An antibody Fv against the hydrogenase maturation factor HypA

The starting design is an Fv that sits across a helix of HypA, the loop after it and a neighbouring strand, in a target from the Terrabacteria group. All structures and outcomes here are computed, with no experiment behind them.

Target: MHEVGLAEDLIAAALRRSAGRRVVRAKVHVGTRHRVDQASMEQAFAMVAQGTDLEGAALEMVVVPATSTCRACGTRIQAPDLVMSCTGCGGLDLTLSGGDELMLESIELAPSAQSRAS

Starting design: VH: QVQLQQSGPGLVKPSQTLSLTCGISGDSVSSSTSVWNWLRQSPSRGLEWLGRTYYRSSWSNDYAVSMKSRITINPDTSRNQFSLQLNSVTPEDTAVYYCARDDLESTIAPDPEYDVWGRGTLVTVSS VL: QSVLTQPPSASGTPGQRVTISCSGSSSNIGSGIVNWYQQVPGKPPKLLIYYNDERASGVSDRFSGSKSGTSASLAISGLQSEDEADYYCEALDFKILDDVFGGGTKLTVL

Folding the sequences together gives this model.
């Protein structure tokens, strides 16, 4: 599944950052051009996290829309994907930006089990 | 305050093993929140992360992809230090080598990557 | 060659604002967090900015960081002679799982 590959990438990076500490929450940004919904992504994340320090971590997913910009009139359109024509002028010369993000914004670590008391 | 004291030879011949040691004061090499890193800096490559070691329930190592076949990082709890061994060196391994700490004490991420550095050791690989 | 691209030099006069850019890719700056280090000649690097825009302990509020897309920027306002140093950006690369650095920017205070 496409979601499994995205989850694998995010979790590998989170494990690299956590350095063996247990992770309780991860906040990620996922662009709409990856064509994943939140429920499918949460399920894939939970599946891939099994047996790792991210097992049971909550996923906070921020969805990032794409922007289409008309080169003829400069109209900007936020949509999940490239639009076919400009809503402002009807032109066909559109450029797509954003919406391809796959970003690990932050992780939250559980308190260390071996914290020194002294 | 945490301080890192580096030691090791500054001249190594090609094909031999580079060995450096980083002593730690003010923290423990087996700290449950600290991560112990080696990096290097050269004019041609700039700063490069080489690898790290850390203790949680057991010792773990991560090495840079380019170094995995040649690098070993070992902790020594009795001396409170950690070492770098880099095998089969060439003149391209000439650099200033740094040890550095990444402190994961906070439970709110992100933590700083490298908040304490050793003073650096110039290692020249030359015949 | 560094993985992240920085201009090799920057300059300004005392009191000015200077920005230093850092350009990467979707697998590093675009996917994660950017840190900045200051290196005074003859000394090791020192953490300046972490988590894209957070100042390390003891760092003046004249230093600020930002990130957008696959690029990051360090800004120094009220430039002072003590700011003359090398500055490096750093990020985790999600494809290789290594920390990667910029080539450094030498800041000269005129």
């Amino acid at each position: 599944m496409h979601e499994v590959g995205l989850a694998e990438d995010l979790i590998a990076a989170a494990l690299r950052r956590s350095a063996g500490r247990r992770v309780v929450r991860a906040k990620v940004h996922v662009g709409t051009r990856h064509r994943v919904d939140q429920a499918s992504m949460e399920q894939a994340f939970a599946m891939v996290a099994q047996g790792t320090d991210l097992e049971g971590a909550a996923l906070e997913m921020v969805v990032v829309p794409a922007t289409s910009t008309c080169r003829a009139c400069g109209t900007r359109i936020q949509a999940p994907d490239l639009v076919m024509s400009c809503t402002g002028c009807g032109g066909l010369d559109l450029t797509l930006s954003g919406g391809d993000e796959l970003m690990l914004e932050s992780i939250e670590l559980a308190p260390s089990a071996q914290s020194r008391a002294s | 305050q945490v301080q890192l004291q580096q030691s090791g030879p500054g001249l190594v011949k090609p094909s031999q093993t580079l060995s450096l040691t980083c002593g730690i004061s003010g923290d423990s090499v087996s700290s449950s929140t600290s991560v112990w890193n080696w990096l290097r800096q050269s004019p041609s490559r700039g700063l490069e992360w080489l690898g790290r070691t850390y203790y949680r329930s057991s010792w773990s190592n991560d090495y840079a992809v380019s170094m995995k076949s040649r690098i070993t990082i070992n902790p020594d709890t009795s001396r409170n230090q950690f070492s770098l061994q880099l095998n089969s060196v060439t003149p391209e391994d000439t650099a200033v080598y740094y040890c550095a700490r990444d402190d994961l004490e906070s439970t709110i991420a992100p933590d700083p990557e490298y908040d304490v550095w050793g003073r650096g050791t110039l290692v020249t690989v030359s015949s | 060659q560094s993985v992240l691209t920085q201009p090799p030099s920057a300059s300004g006069t005392p009191g000015q604002r200077v920005t230093i850019s850092c350009s990467g890719s979707s697998s590093n700056i675009g996917s994660g967090i950017v840190n900045w280090y200051q290196q005074v000649p003859g000394k090791p690097p020192k953490l300046l900015i972490y988590y894209n825009d957070e100042r390390a302990s003891g760092v003046s509020d004249r230093f600020s960081g930002s990130k957008s897309g696959t690029s990051a920027s360090l800004a120094i306002s009220g430039l002072q002679s003590e700011d003359e140093a090398d500055y490096y950006c750093e990020a985790l690369d999600f494809k290789i799982l290594d920390d990667v650095f910029g080539g450094g920017t030498k800041l000269t205070v005129l």

Binder residues carry H: or L: for the heavy or light chain and are numbered sequentially along each; unprefixed residues are HypA's. CDR-H3 and CDR-L1 pair with the strand's backbone at Leu109, Ile107 and Leu104, while CDR-H2 covers the Ala19 to Arg21 loop. On the helix, Arg16 lies among H:Trp49, H:Arg52 and CDR-L3.

The first variant combines H:Leu104Gly, H:Ala109Pro and L:Ile33Glu. H:Leu104 touches Arg21 and Leu109, H:Ala109 pairs with Ile107, and L:Ile33 grazes Arg17. It is predicted to be a far weaker hit than the start, which remains the running best. The pose shifts, and although L:Glu33 forms a salt bridge with Arg17, the Ile107 pairing disappears, plausibly because proline has no amide hydrogen to donate.

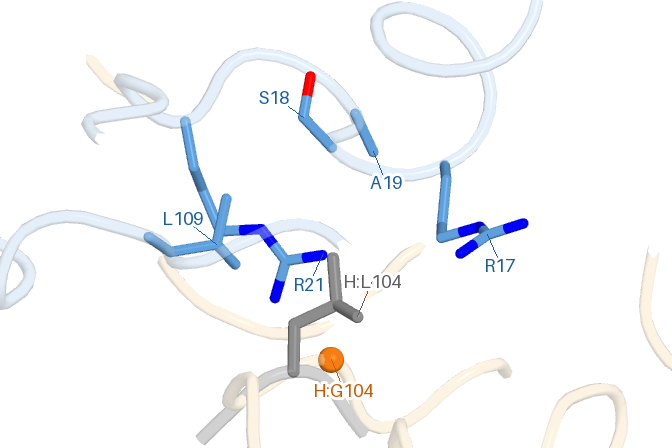
H:Leu104Gly near Arg21 and Leu109, with the old side chain gray, the new residue orange and the target blue. These views use one predicted model apiece and draw its polar contacts as dashes; the description keeps to bonds found in a majority of the models.

Next come H:Ser32Thr, H:Leu104Asp and L:Ser31Met. H:Ser32 hydrogen-bonds to Ser112, H:Leu104 rests on Leu109, and L:Ser31 bonds to the backbone of Leu102 and Leu104. The bottom line is poorer predicted binding. H:Asp104 gains a salt bridge with Arg21, but those serine hydrogen bonds all vanish, which probably outweighs it.

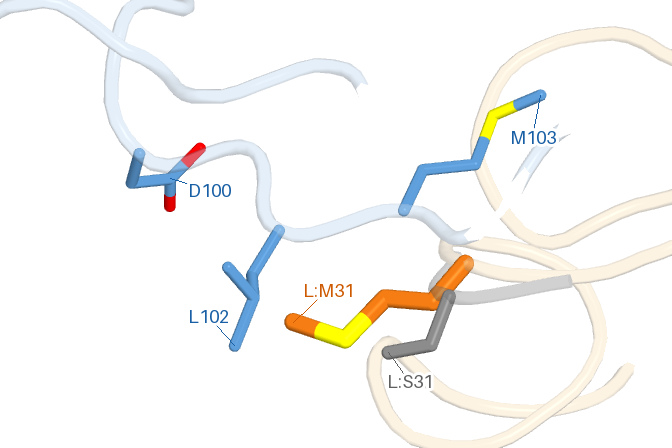
L:Ser31Met beside Asp100, Leu102 and Met103.

H:Arg56Tyr, H:Thr107Arg and L:Phe94Leu alter residues that respectively bond to the Ala19 backbone, pair with Leu109, and lie against Ala13 and Leu104. This variant underperforms the running best in modelled binding. In a shifted pose, H:Arg107 reaches Glu108 but sits near the like-charged Arg25. Losing the Ala19 and Leu109 hydrogen bonds may be the main cost.

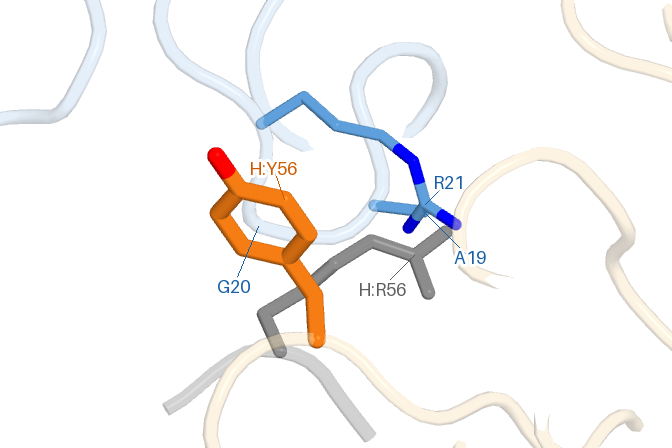
H:Arg56Tyr beside Ala19, Gly20 and Arg21.

H:Tyr54Leu, H:Arg56Thr and H:Leu104Arg all replace residues touching the Ala19 to Arg21 loop. Binding is expected to be far looser than for the running best. No reliable placement emerges, so there are no contacts to explain why.

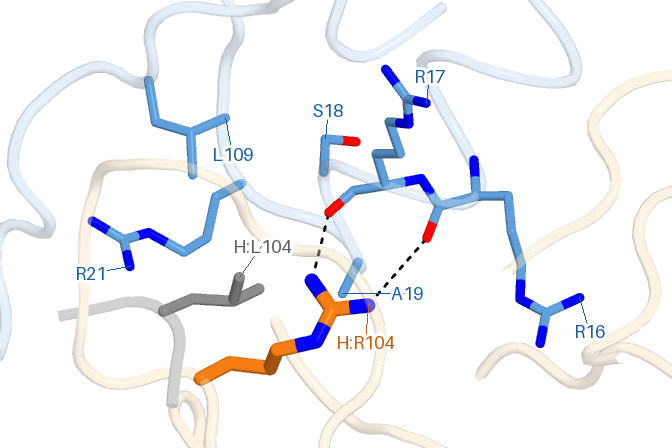
H:Leu104Arg with Arg17, Ala19, Arg21 and Leu109.

H:Tyr55Asn changes a residue with no steady contact, alongside H:Arg56Phe and H:Thr107His at the partners of Ala19 and Leu109. The prediction is a much weaker hit than the running best. Again the Fv finds no convincing position; losing the arginine's hydrogen bond is one possible cause.

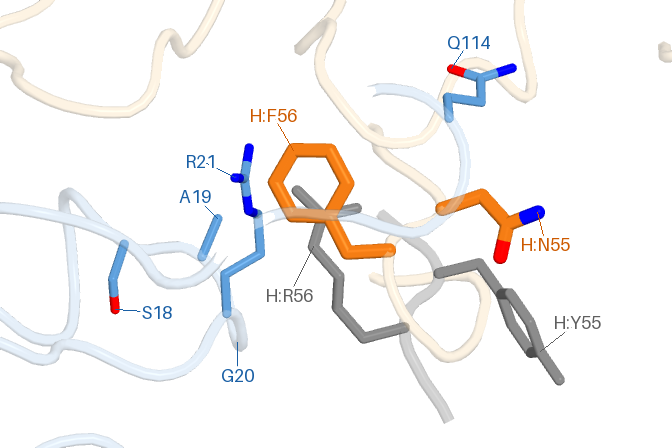
H:Arg56Phe and H:Tyr55Asn with Ala19, Gly20 and Arg21.

Another variant carries H:Asp111Tyr, L:Ser31Tyr and L:Asp99Asn. H:Asp111 has no stable partner, L:Ser31 holds the strand, and L:Asp99 forms a salt bridge with Arg16. On balance, computed binding is poorer. L:Tyr31 pairs with Met103 instead of Leu104, and neutral L:Asn99 only brushes Arg16. New CDR-H3 contacts with Arg17 apparently cannot make up for these changes.

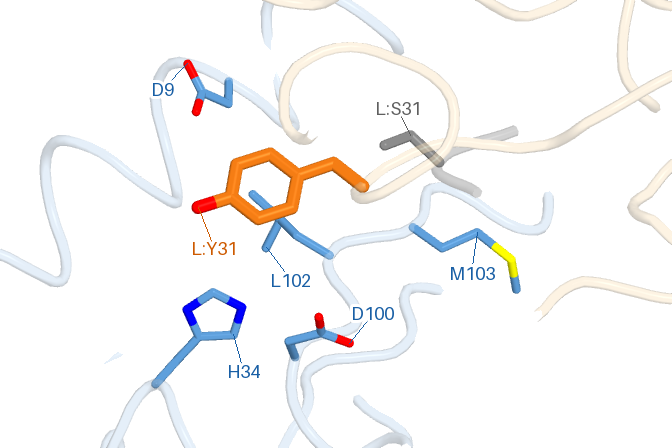
L:Ser31Tyr near Asp100, Leu102 and Met103.

H:Arg56Tyr, H:Leu104Phe and L:Ser31Pro change two contacts with the target loop and one with the strand. This binder is predicted to fall far short of the running best. The rings all find packing and the Leu104 pairing survives, but the old residues' hydrogen bonds to Ala19, Arg21 and Leu102 go. Bulk seems a poor substitute for polar contacts at the loop.

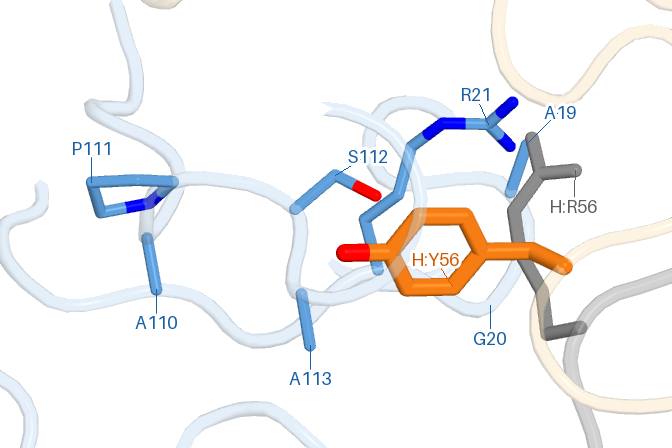
H:Arg56Tyr with Ala19 to Arg21 and Ala110 to Ala113.

L:Phe94Val alone shrinks the side chain lying against Ala13 and Leu104. Predicted binding is on par with the running best, and the mutation is not kept. Valine retains only Ala13, which suggests the ring's contact with Leu104 is dispensable.

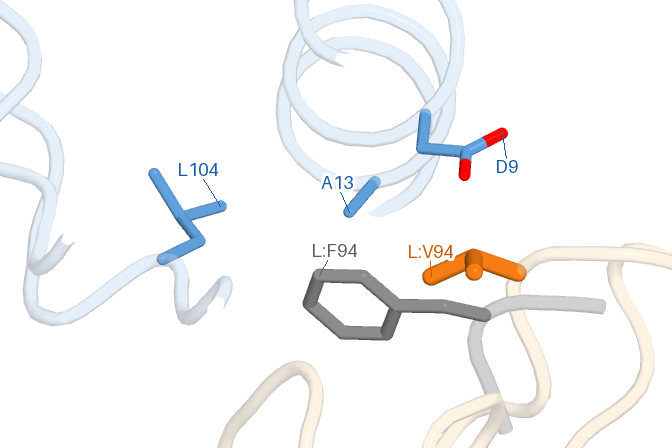
L:Phe94Val among Asp9, Ala13 and Leu104.

L:Leu97Tyr enlarges a residue that leans on Ala12 and bonds through its backbone to Arg16. It is modelled as a weaker hit than the running best. Both contacts persist, so the cause is not evident locally. Elsewhere CDR-H3 gains contacts while L:Ser31 loses its Leu104 pairing, perhaps the price of accommodating the ring.

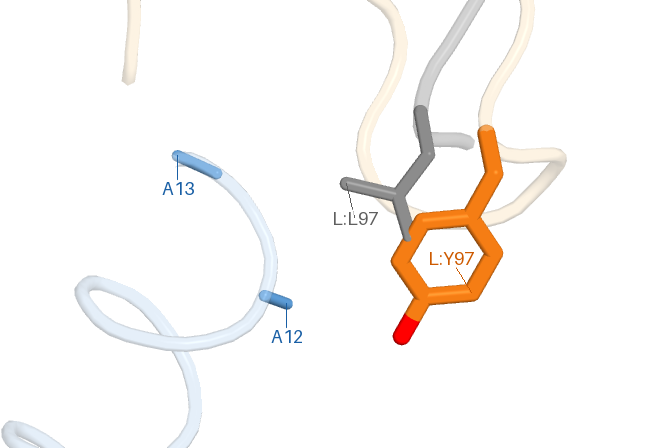
L:Leu97Tyr beside Ala12 and Ala13.

H:Arg52Gln comes with H:Ser106Met and L:Gly30Val. H:Arg52 bonds to the Arg16 backbone and lies against Ala19, while the other two only skim the target. The upshot is much poorer predicted binding, with no dependable pose to inspect. The arginine may be useful despite its like charge with Arg16, though this variant cannot isolate it.

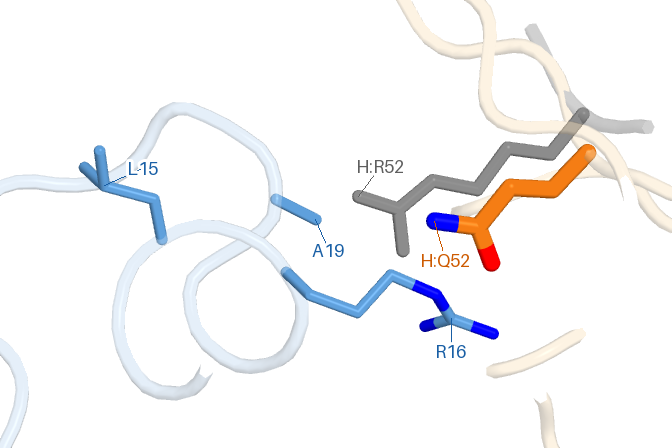
H:Arg52Gln with Leu15, Arg16 and Ala19.

L:Gly32Ser, L:Leu92Val and L:Leu97Ser change a glycine grazing the strand and two leucines that together cover Ala12, Ala13 and Arg16. In predicted binding, the variant greatly underperforms the running best. L:Val92 still meets Arg16 and L:Ser97 hardly reaches it, while both leucine contacts with the alanines are lost. This flat helical face probably needs longer hydrophobic side chains.

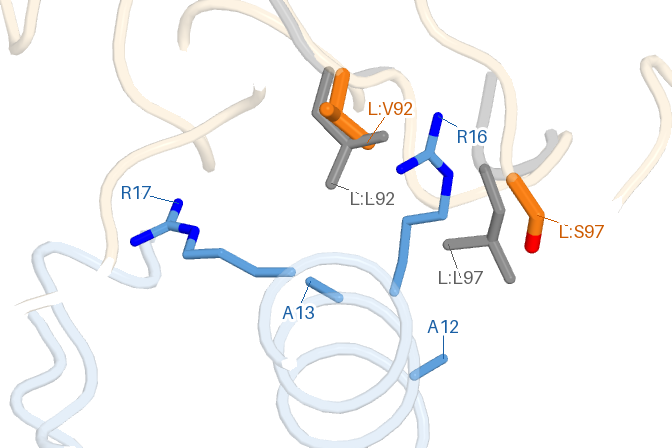
L:Leu92Val and L:Leu97Ser facing Ala12, Ala13, Arg16 and Arg17.

H:Ser32Asp alone replaces the serine touching Ser112 and Gln114. Binding is expected to be tighter, and this becomes the running best. The aspartate hydrogen-bonds to the Ala113 backbone, while L:Tyr51 stops packing against Glu105. A carboxylate is a good acceptor for backbone amides at the start of a helix, which may explain the gain.

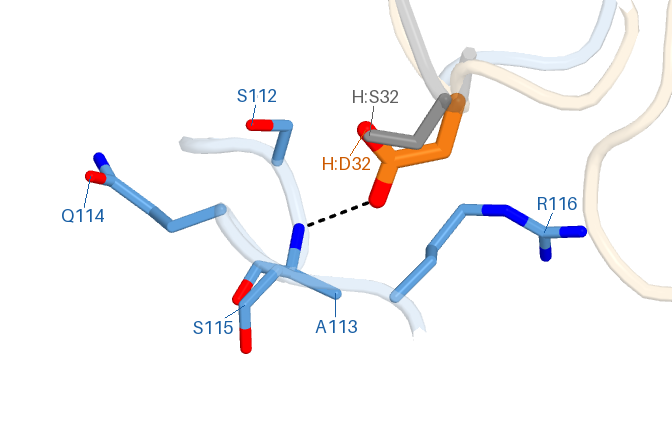
H:Ser32Asp beside Ser112, Ala113 and Gln114.

On that background come H:Ser31Phe, H:Asp32Asn and H:Tyr54Asn, at residues that respectively graze Arg116, bond to Ala113 and rest on Ala19. This is computed to be a far weaker hit than the running best. H:Phe31 spreads over Gln114 to Arg116 and both asparagines make hydrogen bonds, but the Ala113 bond is gone. Giving up the carboxylate plausibly contributes.

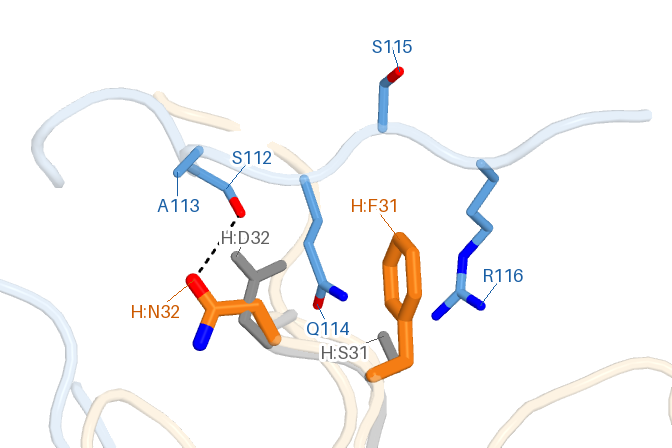
H:Asp32Asn and H:Ser31Phe along Ser112 to Arg116.

H:Tyr54Trp, H:Arg56Tyr and H:Pro110Ser alter two partners of Ala19 and a proline brushing Arg17. The net result is much poorer modelled binding. H:Trp54 now bonds to the Ala19 backbone in place of H:Arg56, and H:Ser110 bonds to Arg17, so the contacts explain little. Still, every variant lacking H:Arg56 has fared worse, always with other mutations present.

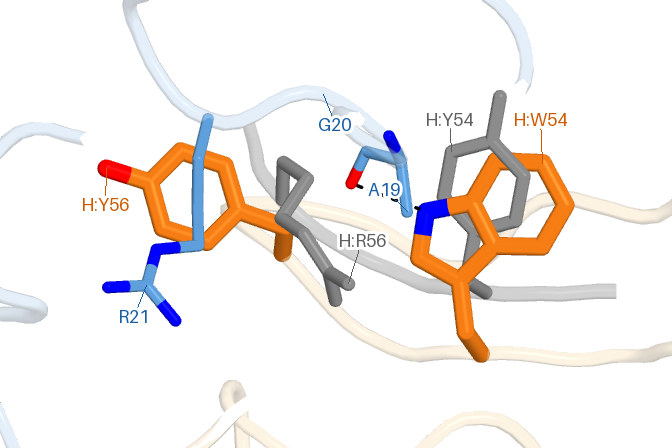
H:Arg56Tyr and H:Tyr54Trp beside Ala19, Gly20 and Arg21.

H:Ser30Thr, L:Ser31Gly and L:Ala56Pro are tried together; of the old residues, only L:Ser31 has steady contacts, with Leu102 and Leu104. This binder is predicted to outperform the running best and replaces it. H:Thr30 bonds through its backbone to Gln114, L:Gly31 keeps just the Leu104 pairing, and L:Pro56 has no steady partner. L:Phe94 trades Leu104 for Asp9, which also forms a salt bridge with L:Lys95. The added contacts may account for the gain, but no single mutation can be credited.

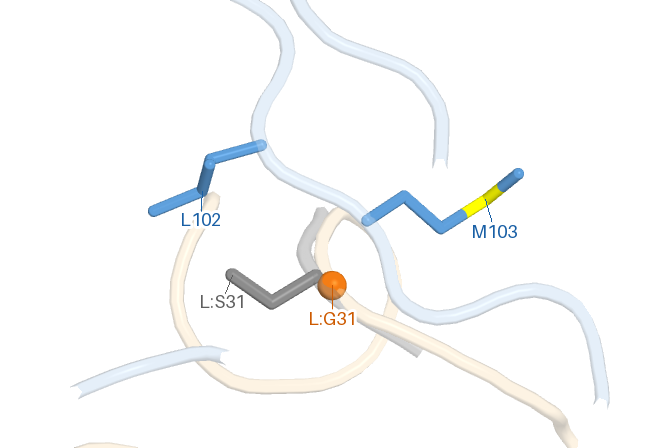
L:Ser31Gly beside Leu102 and Met103.

The best design overall carries H:Ser30Thr, H:Ser32Asp, L:Ser31Gly and L:Ala56Pro, with a confidently modelled interface and better predicted binding than the start.

Final design: VH: QVQLQQSGPGLVKPSQTLSLTCGISGDSVTSDTSVWNWLRQSPSRGLEWLGRTYYRSSWSNDYAVSMKSRITINPDTSRNQFSLQLNSVTPEDTAVYYCARDDLESTIAPDPEYDVWGRGTLVTVSS VL: QSVLTQPPSASGTPGQRVTISCSGSSSNIGGGIVNWYQQVPGKPPKLLIYYNDERPSGVSDRFSGSKSGTSASLAISGLQSEDEADYYCEALDFKILDDVFGGGTKLTVL

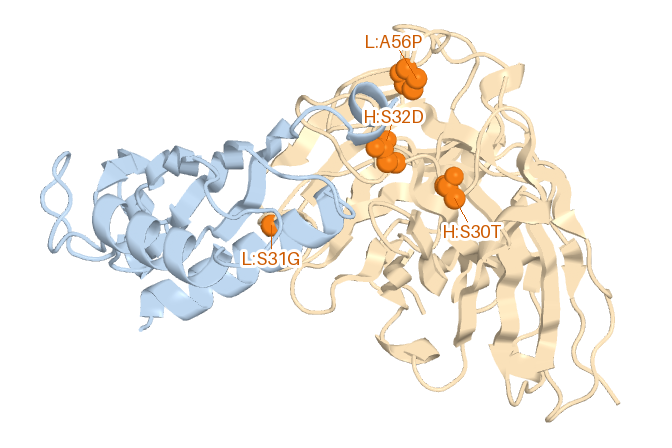
The final complex, with HypA pale blue, the binder pale orange and the changed side chains as orange spheres.

Against HypA, the predictions favor backbone pairing with the strand through H:Thr107, H:Ala109 and L:Gly31, the last a position where small residues do best. They favor surrounding Arg16 with H:Trp49, H:Arg52 and acidic L:Asp99, covering the helix alanines with L:Leu92 and L:Leu97, and holding the loop with H:Tyr54, H:Arg56 and H:Leu104. The clearest single gain is the carboxylate of H:Asp32 near Ala113, while L:Phe94 tolerates valine. They disfavor tyrosine in place of L:Leu97 and, on the evidence of combined mutations only, proline in place of H:Ala109, shortening those light-chain leucines, neutralizing L:Asp99 or replacing either CDR-H2 arginine.